Ranking nanobody variants against a PilZ domain protein

The target is a PilZ domain-containing protein from Gammaproteobacteria: MQNFVLKFNNDRELYMAYMPFLKHGGLFIKTEEQLELGDEISLEVLMPGEIEVAKLDTVVCWITPHGAQNGTEPGVGVAFVTDENHIRNQIESALGRMLNSKDPTYTM

The starting nanobody, numbered sequentially along its chain, is: QLQLVESGGGLVQAGGSMRLSCAASRNFDIKIWGWHRQAPGKQRELVAKIGDGRTWYADSVKGRFTISRDNTKNTVYLQMNSLKVEDTAVYYCAALSSDGYLGYWGQGTQVTVSS

Backbone model:
């Protein structure tokens, strides 16, 4: 099990990483680490403007395709295991109207 | 475990049309489908995506390509019209499903547009 730390400096960075279509939500992690679908990740998240870190249990559900040289960031998408930690609500509150955007993110 | 299978690629003359299909192996709750392509010597790029009735297209294909889905067949389509030589690539479908927290990629299908 690997531990990752994500710090979001602004809402745009959060939008690019957020995966709203997953059952409990999820986040994209920029990394070159060799990860596989189903790997368990302990994730620490610092939201824009916050000083407290949220700790989340996640599972790898997406891997950036090989050949990410032309603008696709290498990394993995991780699904939140539960919604009991309120992080999904915090993310969606921070994004607000940006949640309606059709612009592509790091995953789709 | 969900698998995606692309079909419909091949050789076509510039100005022609082609329809790609991608079927999921099982009836999963797929929230978003995407079509990507990778041209020789280039990185894979997203060309179209479809969610719950909302679509997005890359500027290079807007107006020429149409993405659609048939949920009863767990299938996504890419209708490609007015094809150009620069559309030559291997095309991949992708899907994101809420079931099992798994992301998916297909094997790819070659599209070759000749002048």
């Amino acid at each position: 099990m690997q531990n990752f730390v994500l710090k979001f400096n602004n809402d745009r960075e959060l939008y690019m990483a957020y995966m709203p279509f997953l059952k409990h939500g999820g986040l994209f992690i920029k990394t070159e680490e060799q990860l596989e679908l189903g790997d368990e990740i302990s994730l620490e998240v610092l939201m824009p403007g916050e000083i407290e870190v949220a700790k989340l249990d996640t599972v790898v559900c997406w891997i950036t395709p090989h050949g990410a040289q032309n603008g696709t960031e290498p990394g993995v998408g991780v699904a939140f295991v539960t919604d009991e930690n309120h992080i999904r609500n915090q993310i969606e509150s921070a994004l607000g109207r940006m949640l309606n955007s059709k612009d592509p993110t790091y995953t789709m | 475990q969900l698998q995606l299978v692309e079909s419909g690629g091949g050789l076509v003359q510039a100005g022609g049309s082609m329809r790609l299909s991608c079927a999921a192996s099982r009836n999963f709750d797929i929230k978003i489908w995407g079509w990507h392509r990778q041209a020789p010597g280039k990185q894979r790029e997203l060309v179209a995506k479809i969610g719950d009735g909302r679509t997005w297209y890359a500027d290079s294909v807007k107006g020429r390509f149409t993405i659609s889905r048939d949920n009863t067949k767990n299938t996504v389509y890419l209708q490609m019209n007015s094809l150009k030589v620069e559309d030559t690539a291997v095309y991949y479908c992708a899907a994101l499903s809420s079931d099992g927290y798994l992301g998916y990629w297909g094997q790819g299908t070659q599209v070759t547009v000749s002048s």

The structures here are computed rather than measured, so read every effect on binding as a prediction.

The first mutant is Gly103→Phe in CDR3, where the glycine just grazes target Cys61 and Trp62. Predicted affinity falls far below that of the start, which remains the current lead. No reliable bound arrangement emerges, but a plausible reason is that the backbone lies too near the target strand to leave room for a ring.

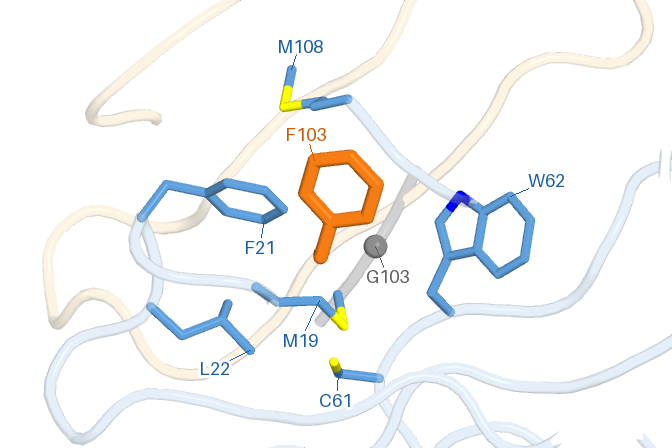
Gly103→Phe near target Cys61 and Trp62, with the old residue in gray, the new one in orange and target residues in blue. Here and below, any dashes link polar atoms that lie close in one sampled model; the text follows the consensus of the predictions, so the two can differ.

Trp56→Ile/Tyr101→Met replaces a CDR2 tryptophan resting on target Lys102 and Pro104, and a CDR3 tyrosine skimming target Val60 and Cys61. The pair is predicted to be very harmful. The nanobody cannot be placed with confidence. Losing two broad aromatic surfaces may be responsible, though their effects cannot be separated.

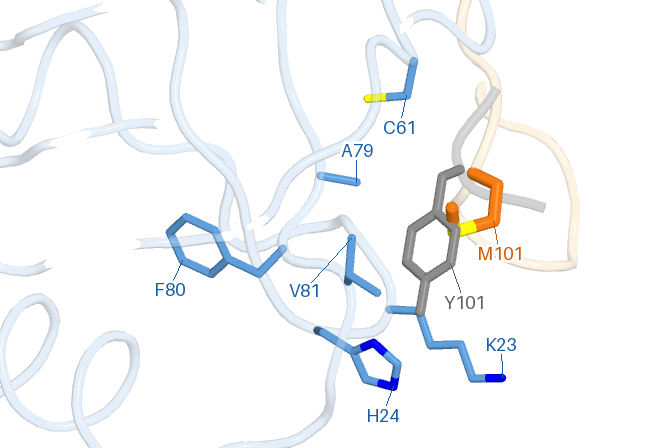
Tyr101→Met near target Cys61, Ala79 and Val81.

In Thr55→Trp/Ser97→Pro, the CDR2 threonine lightly touches target Lys102, and the CDR3 serine does the same with target Leu22. This mutant scores far below the current lead. There is no dependable complex to inspect; tryptophan's bulk or proline's restricted backbone could each disturb a loop.

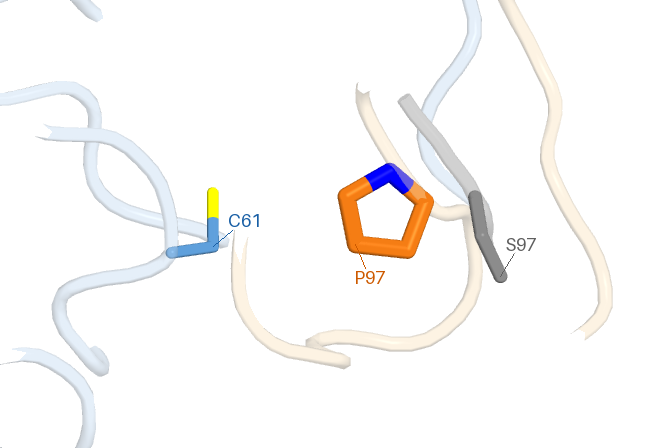
Ser97→Pro shown with target Cys61.

Tyr101→Arg/Leu102→Tyr changes CDR3 neighbors that both brush target Cys61, with the tyrosine also reaching target Val60. It is expected to be a much weaker binder. Its placement is uncertain, so I can only suggest that a positive charge and a relocated ring suit this nonpolar strand poorly.

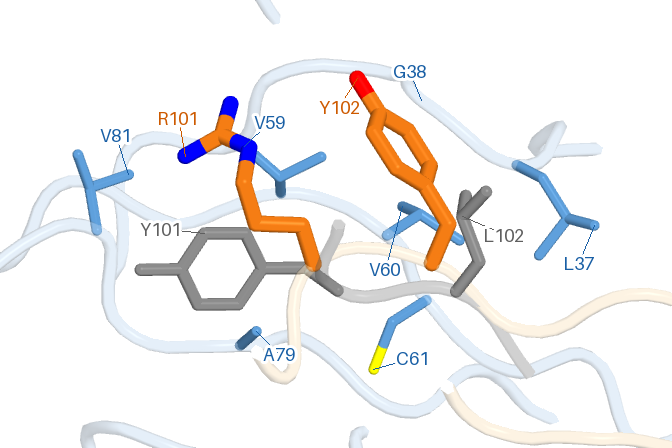
Tyr101→Arg/Leu102→Tyr near target Leu37, Val59 and Cys61.

Ser97→Met/Leu102→Phe enlarges two CDR3 residues that make marginal contact with target Leu22 and Cys61, respectively. Predicted affinity drops steeply. Again no convincing complex forms, perhaps because the added bulk keeps CDR3 from settling against the target.

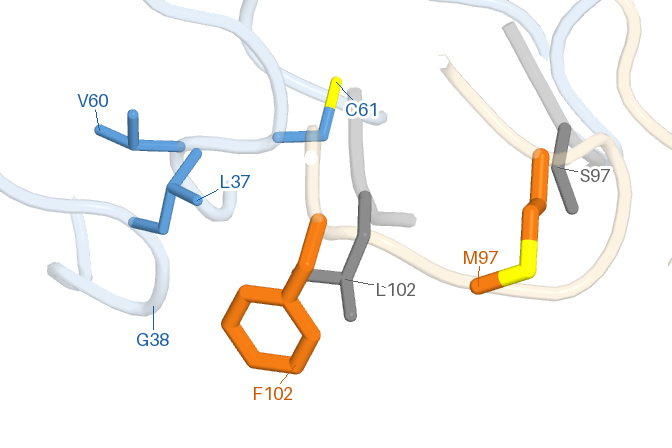
Ser97→Met/Leu102→Phe near target Leu37, Val60 and Cys61.

Gly51→Tyr puts a side chain at a CDR2 position that has no consistent target contact. The mutation is predicted to boost binding, and this mutant becomes the current lead. The tyrosine lies against target Pro20 and Phe21, while binder Leu102 picks up target Leu37. The ring probably covers hydrophobic loop surface that glycine leaves exposed.

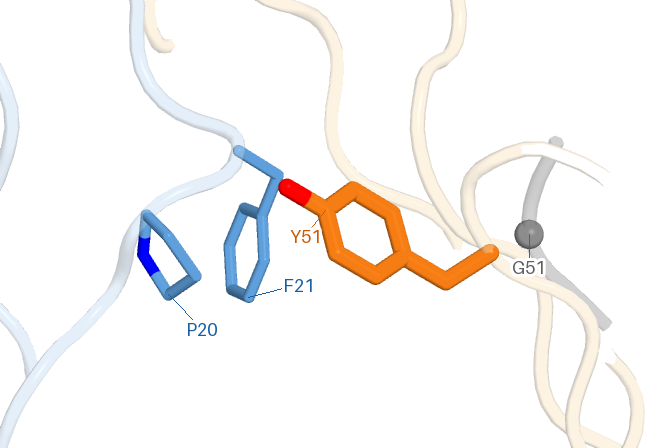
Gly51→Tyr beside target Pro20 and Phe21.

On that background comes Arg54→Gly/Leu96→Ile. The CDR2 arginine hydrogen-bonds to the backbone of target Asn100 and leans on target Lys102, while the CDR3 leucine meets target Phe21 and Trp62. Predicted affinity rises sharply, and both mutations join the current lead. Gly54 only grazes target Lys102, and Ile96 sits against target Trp62 and Met108. Binder Tyr51 loses target Pro20, and binder Leu102 and Tyr104 lose target Leu37. With so many contacts given up, the gain is not easy to explain. Isoleucine, which branches nearer the backbone, may fit the hydrophobic patch better, or removing a positive charge beside a lysine may help.

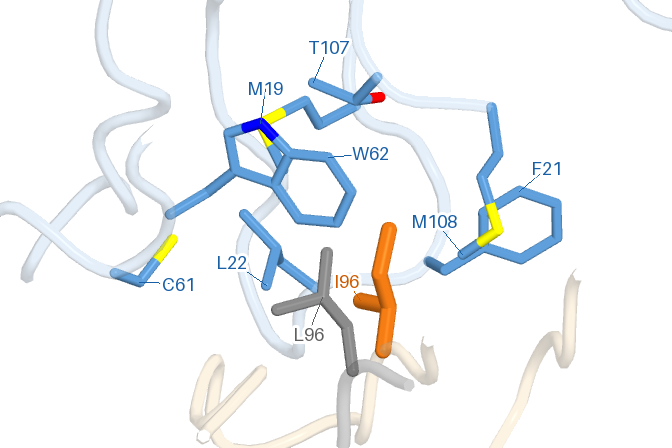
Leu96→Ile among target Phe21, Leu22, Trp62 and Met108.

Leu102→Asp/Tyr104→Thr alters a CDR3 leucine that now rests on target Trp62 and a tyrosine with no lasting target contact. The mutant scores above the current lead and replaces it. Asp102 only skims target Cys61, and Thr104 has no steady partner. Elsewhere, binder Ile96 gains target Leu22, binder Tyr101 gains target Val59, and binder Trp105 hydrogen-bonds to the backbone of target Ile63. The benefit looks indirect, with smaller polar residues perhaps letting their neighbors seat more closely.

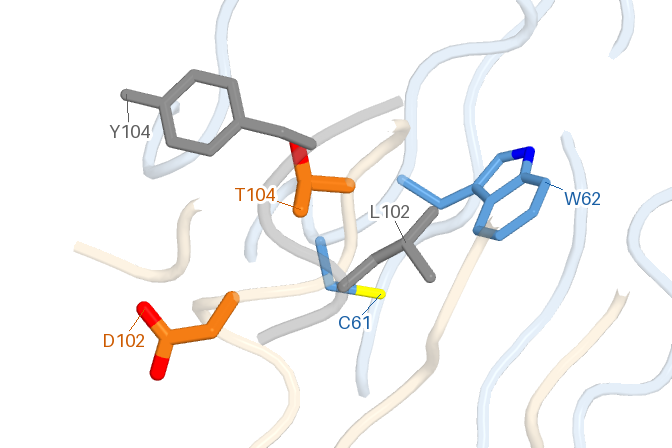
Leu102→Asp/Tyr104→Thr near target Cys61 and Trp62.

Tyr51→Leu/Trp56→Asp exchanges two CDR2 aromatics, the first lying on target Phe21 and the second on target Lys102 and Pro104. This is predicted to diminish binding greatly. Leu51 makes no stable contact, Asp56 keeps only the lysine, and binder Lys49 stops packing against target Met108. A possible charge attraction to the lysine apparently cannot make up for the two missing rings.

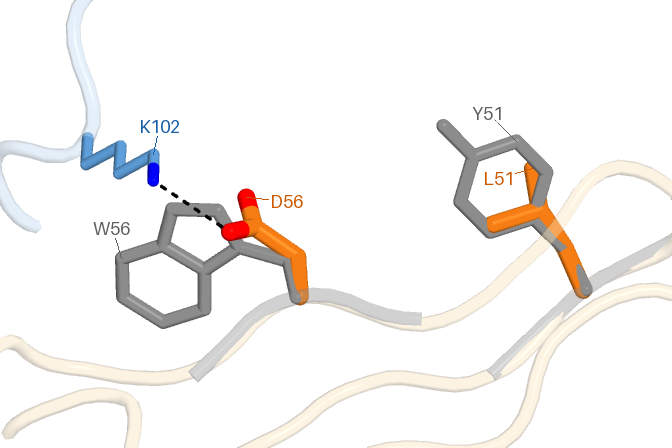
Tyr51→Leu/Trp56→Asp near target Lys102, with the old binder superimposed on the new pose.

With Gly34→Arg/Ser98→Thr, the changes fall on a CDR1 glycine just touching target Met108 and a CDR3 serine whose backbone hydrogen-bonds to that of target Lys23. A far weaker binder is expected. The model yields no trustworthy placement. Threonine could in principle keep a backbone bond, so I suspect crowding by arginine, but neither mutation is tested alone.

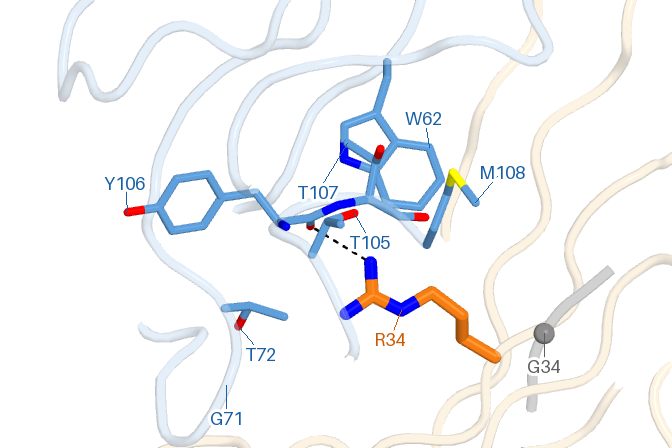
Gly34→Arg near target Trp62, Thr107 and Met108.

Gly34→Val/Tyr51→Met changes the same glycine by target Met108, along with the tyrosine on target Phe21. Predicted affinity falls a long way. Val34 contacts target Met108, and Met51 reaches target Phe21 and Lys102. Binder Arg44 adds a backbone hydrogen bond with target Gln69, and binder Lys49 adds packing against target Lys102. However, binder Leu46 and Lys49 both lose their packing with target Met108. Valine may push that methionine out of its seat, and a flexible chain at 51 may be a poor substitute for a ring.

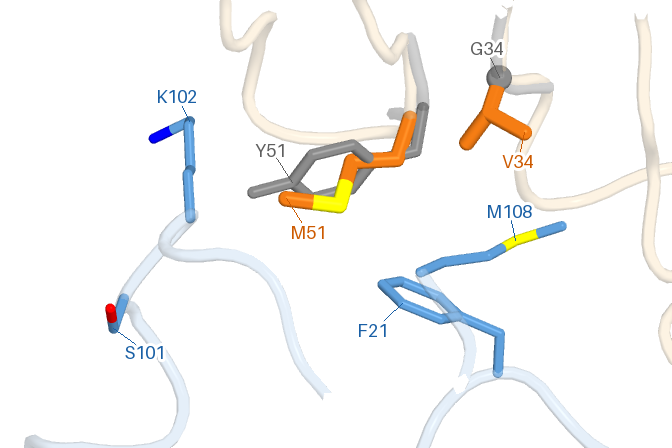
Gly34→Val/Tyr51→Met with target Phe21, Lys102 and Met108.

Lys31→Phe/Tyr51→Leu involves a CDR1 and a CDR2 residue that both lie against target Phe21. The combination is predicted to be strongly harmful. Phe31 keeps that contact, but Leu51 does not, and binder Ile32 loses it too. Binder Ile96 trades target Leu22 for Phe21, binder Ser98 loses its bond to target Lys23, and binder Tyr101 gains target Ala79. The grip on this target loop seems to shift, consistent with a need for tyrosine at 51, although Phe31 may contribute.

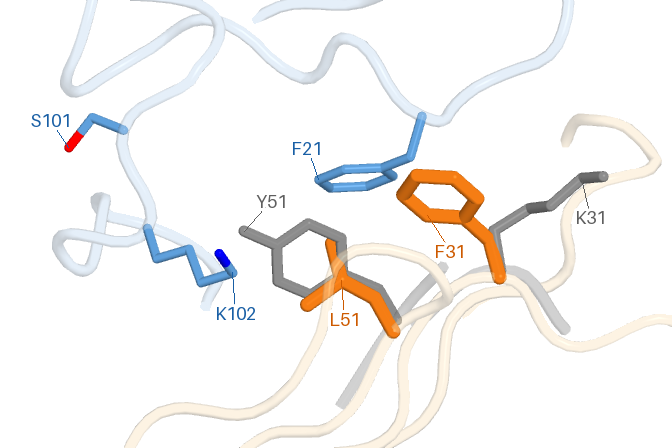
Lys31→Phe/Tyr51→Leu with target Phe21, Ser101 and Lys102.

Lys31→Arg/Ile32→Val modifies CDR1, where both residues touch target Phe21 and the isoleucine also touches target Met108. It scores below the current lead. The new residues keep the same partners, so the contacts do not explain the drop. Valine, one carbon smaller, may fill the space less snugly.

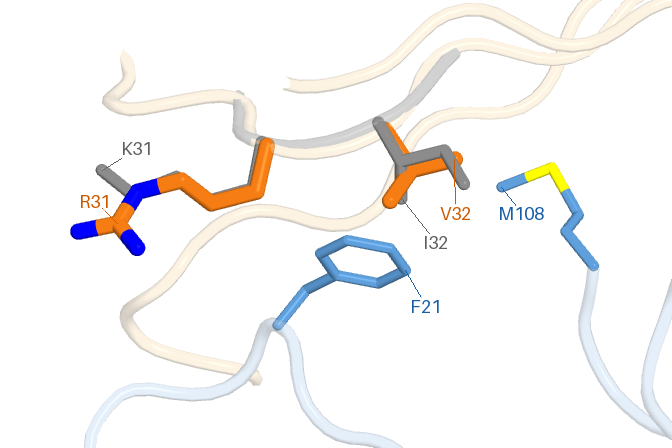
Lys31→Arg/Ile32→Val beside target Phe21 and Met108.

Trp56→Val/Tyr101→Ile swaps the rings resting on target Lys102 and Pro104 and on target Val59 for branched aliphatic side chains. Binding is predicted to diminish severely. Val56 merely brushes target Lys102, and Ile101 only grazes target Cys61. Binder Leu46 also loses target Met108, and binder Trp105 loses its bond to target Ile63. Hydrophobicity alone seems insufficient, and one or both sites probably need the reach of a ring.

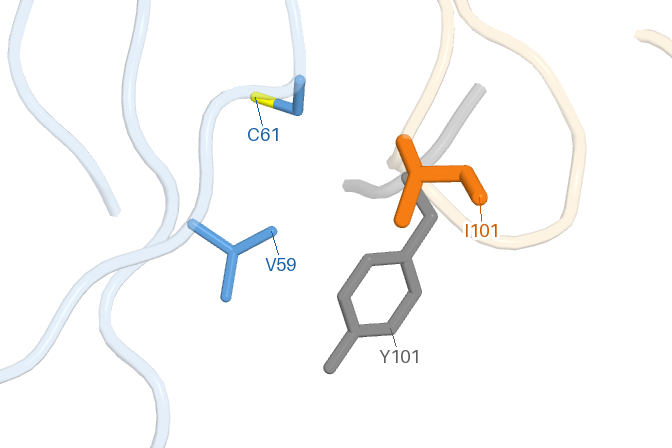
Tyr101→Ile near target Val59 and Cys61.

Ile32→Val/Ile96→Leu changes the CDR1 isoleucine on target Phe21 and Met108 and the CDR3 isoleucine on target Leu22, Trp62 and Met108. This mutant is expected to be a weaker binder. Val32 keeps its partners, Leu96 exchanges target Leu22 for Met19, and binder Leu46 loses target Met108. Side-chain shape likely matters in this cluster, though the valine, shared with the earlier CDR1 mutant, could account for the decline by itself.

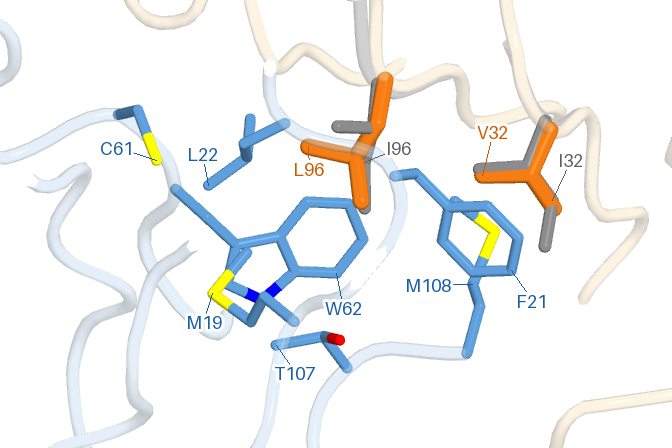
Ile32→Val/Ile96→Leu among target Met19, Phe21, Leu22, Trp62 and Met108.

Gly54→Tyr/Ile96→Val alters the CDR2 glycine grazing target Lys102 and the same isoleucine on target Leu22, Trp62 and Met108. It scores far below the current lead. Tyr54 leans on the lysine, while Val96 touches target Phe21 and Trp62 but no longer Leu22 or Met108. Valine may be too short to span the patch, and a large residue at 54 may also be unwelcome.

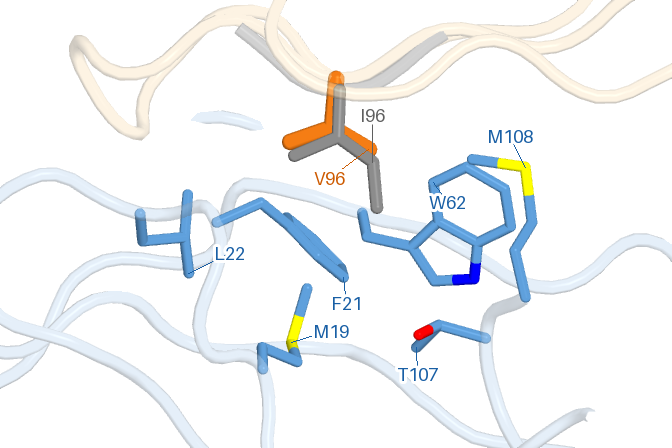
Ile96→Val among target Phe21, Leu22, Trp62 and Met108.

The best design overall carries Gly51→Tyr/Arg54→Gly/Leu96→Ile/Leu102→Asp/Tyr104→Thr. It has a confidently modeled interface and is predicted to bind far better than the start.

Its sequence is: QLQLVESGGGLVQAGGSMRLSCAASRNFDIKIWGWHRQAPGKQRELVAKIYDGGTWYADSVKGRFTISRDNTKNTVYLQMNSLKVEDTAVYYCAAISSDGYDGTWGQGTQVTVSS

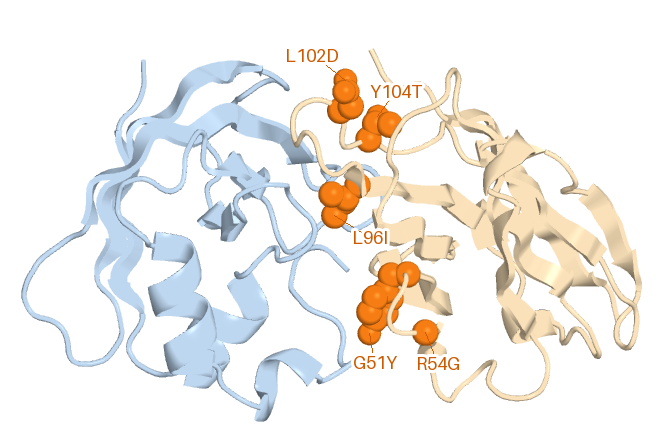
The final complex, with the target in pale blue, the binder in pale orange and side chains that differ from the start as orange spheres.

For this target, the predictions favor a close hydrophobic fit around its Phe21, Trp62 and Met108. On the binder, that means isoleucine at 32 and 96 and tyrosine at 51, the only gain traced to a single mutation. They also favor aromatic rings at binder 56, against target Lys102 and Pro104, and at binder 101, against target Val59. Framework residues take part as well, with Leu46 on target Pro104 and Met108, and Trp105 on target Trp62 and Pro65. Binder Lys49, Gly53, Ser98, Gly103 and Trp105 supply hydrogen bonds to the target backbone.

Around those contacts, the predictions favor small binder residues: glycine at 34, 54 and 103, and compact polar side chains at 102 and 104. They argue against adding bulk at 34, 97, 102 or 103, replacing the interface aromatics with nonaromatic residues, and shortening either isoleucine. Most of these preferences come from paired mutations, so they are firmer for the combinations than for any one position.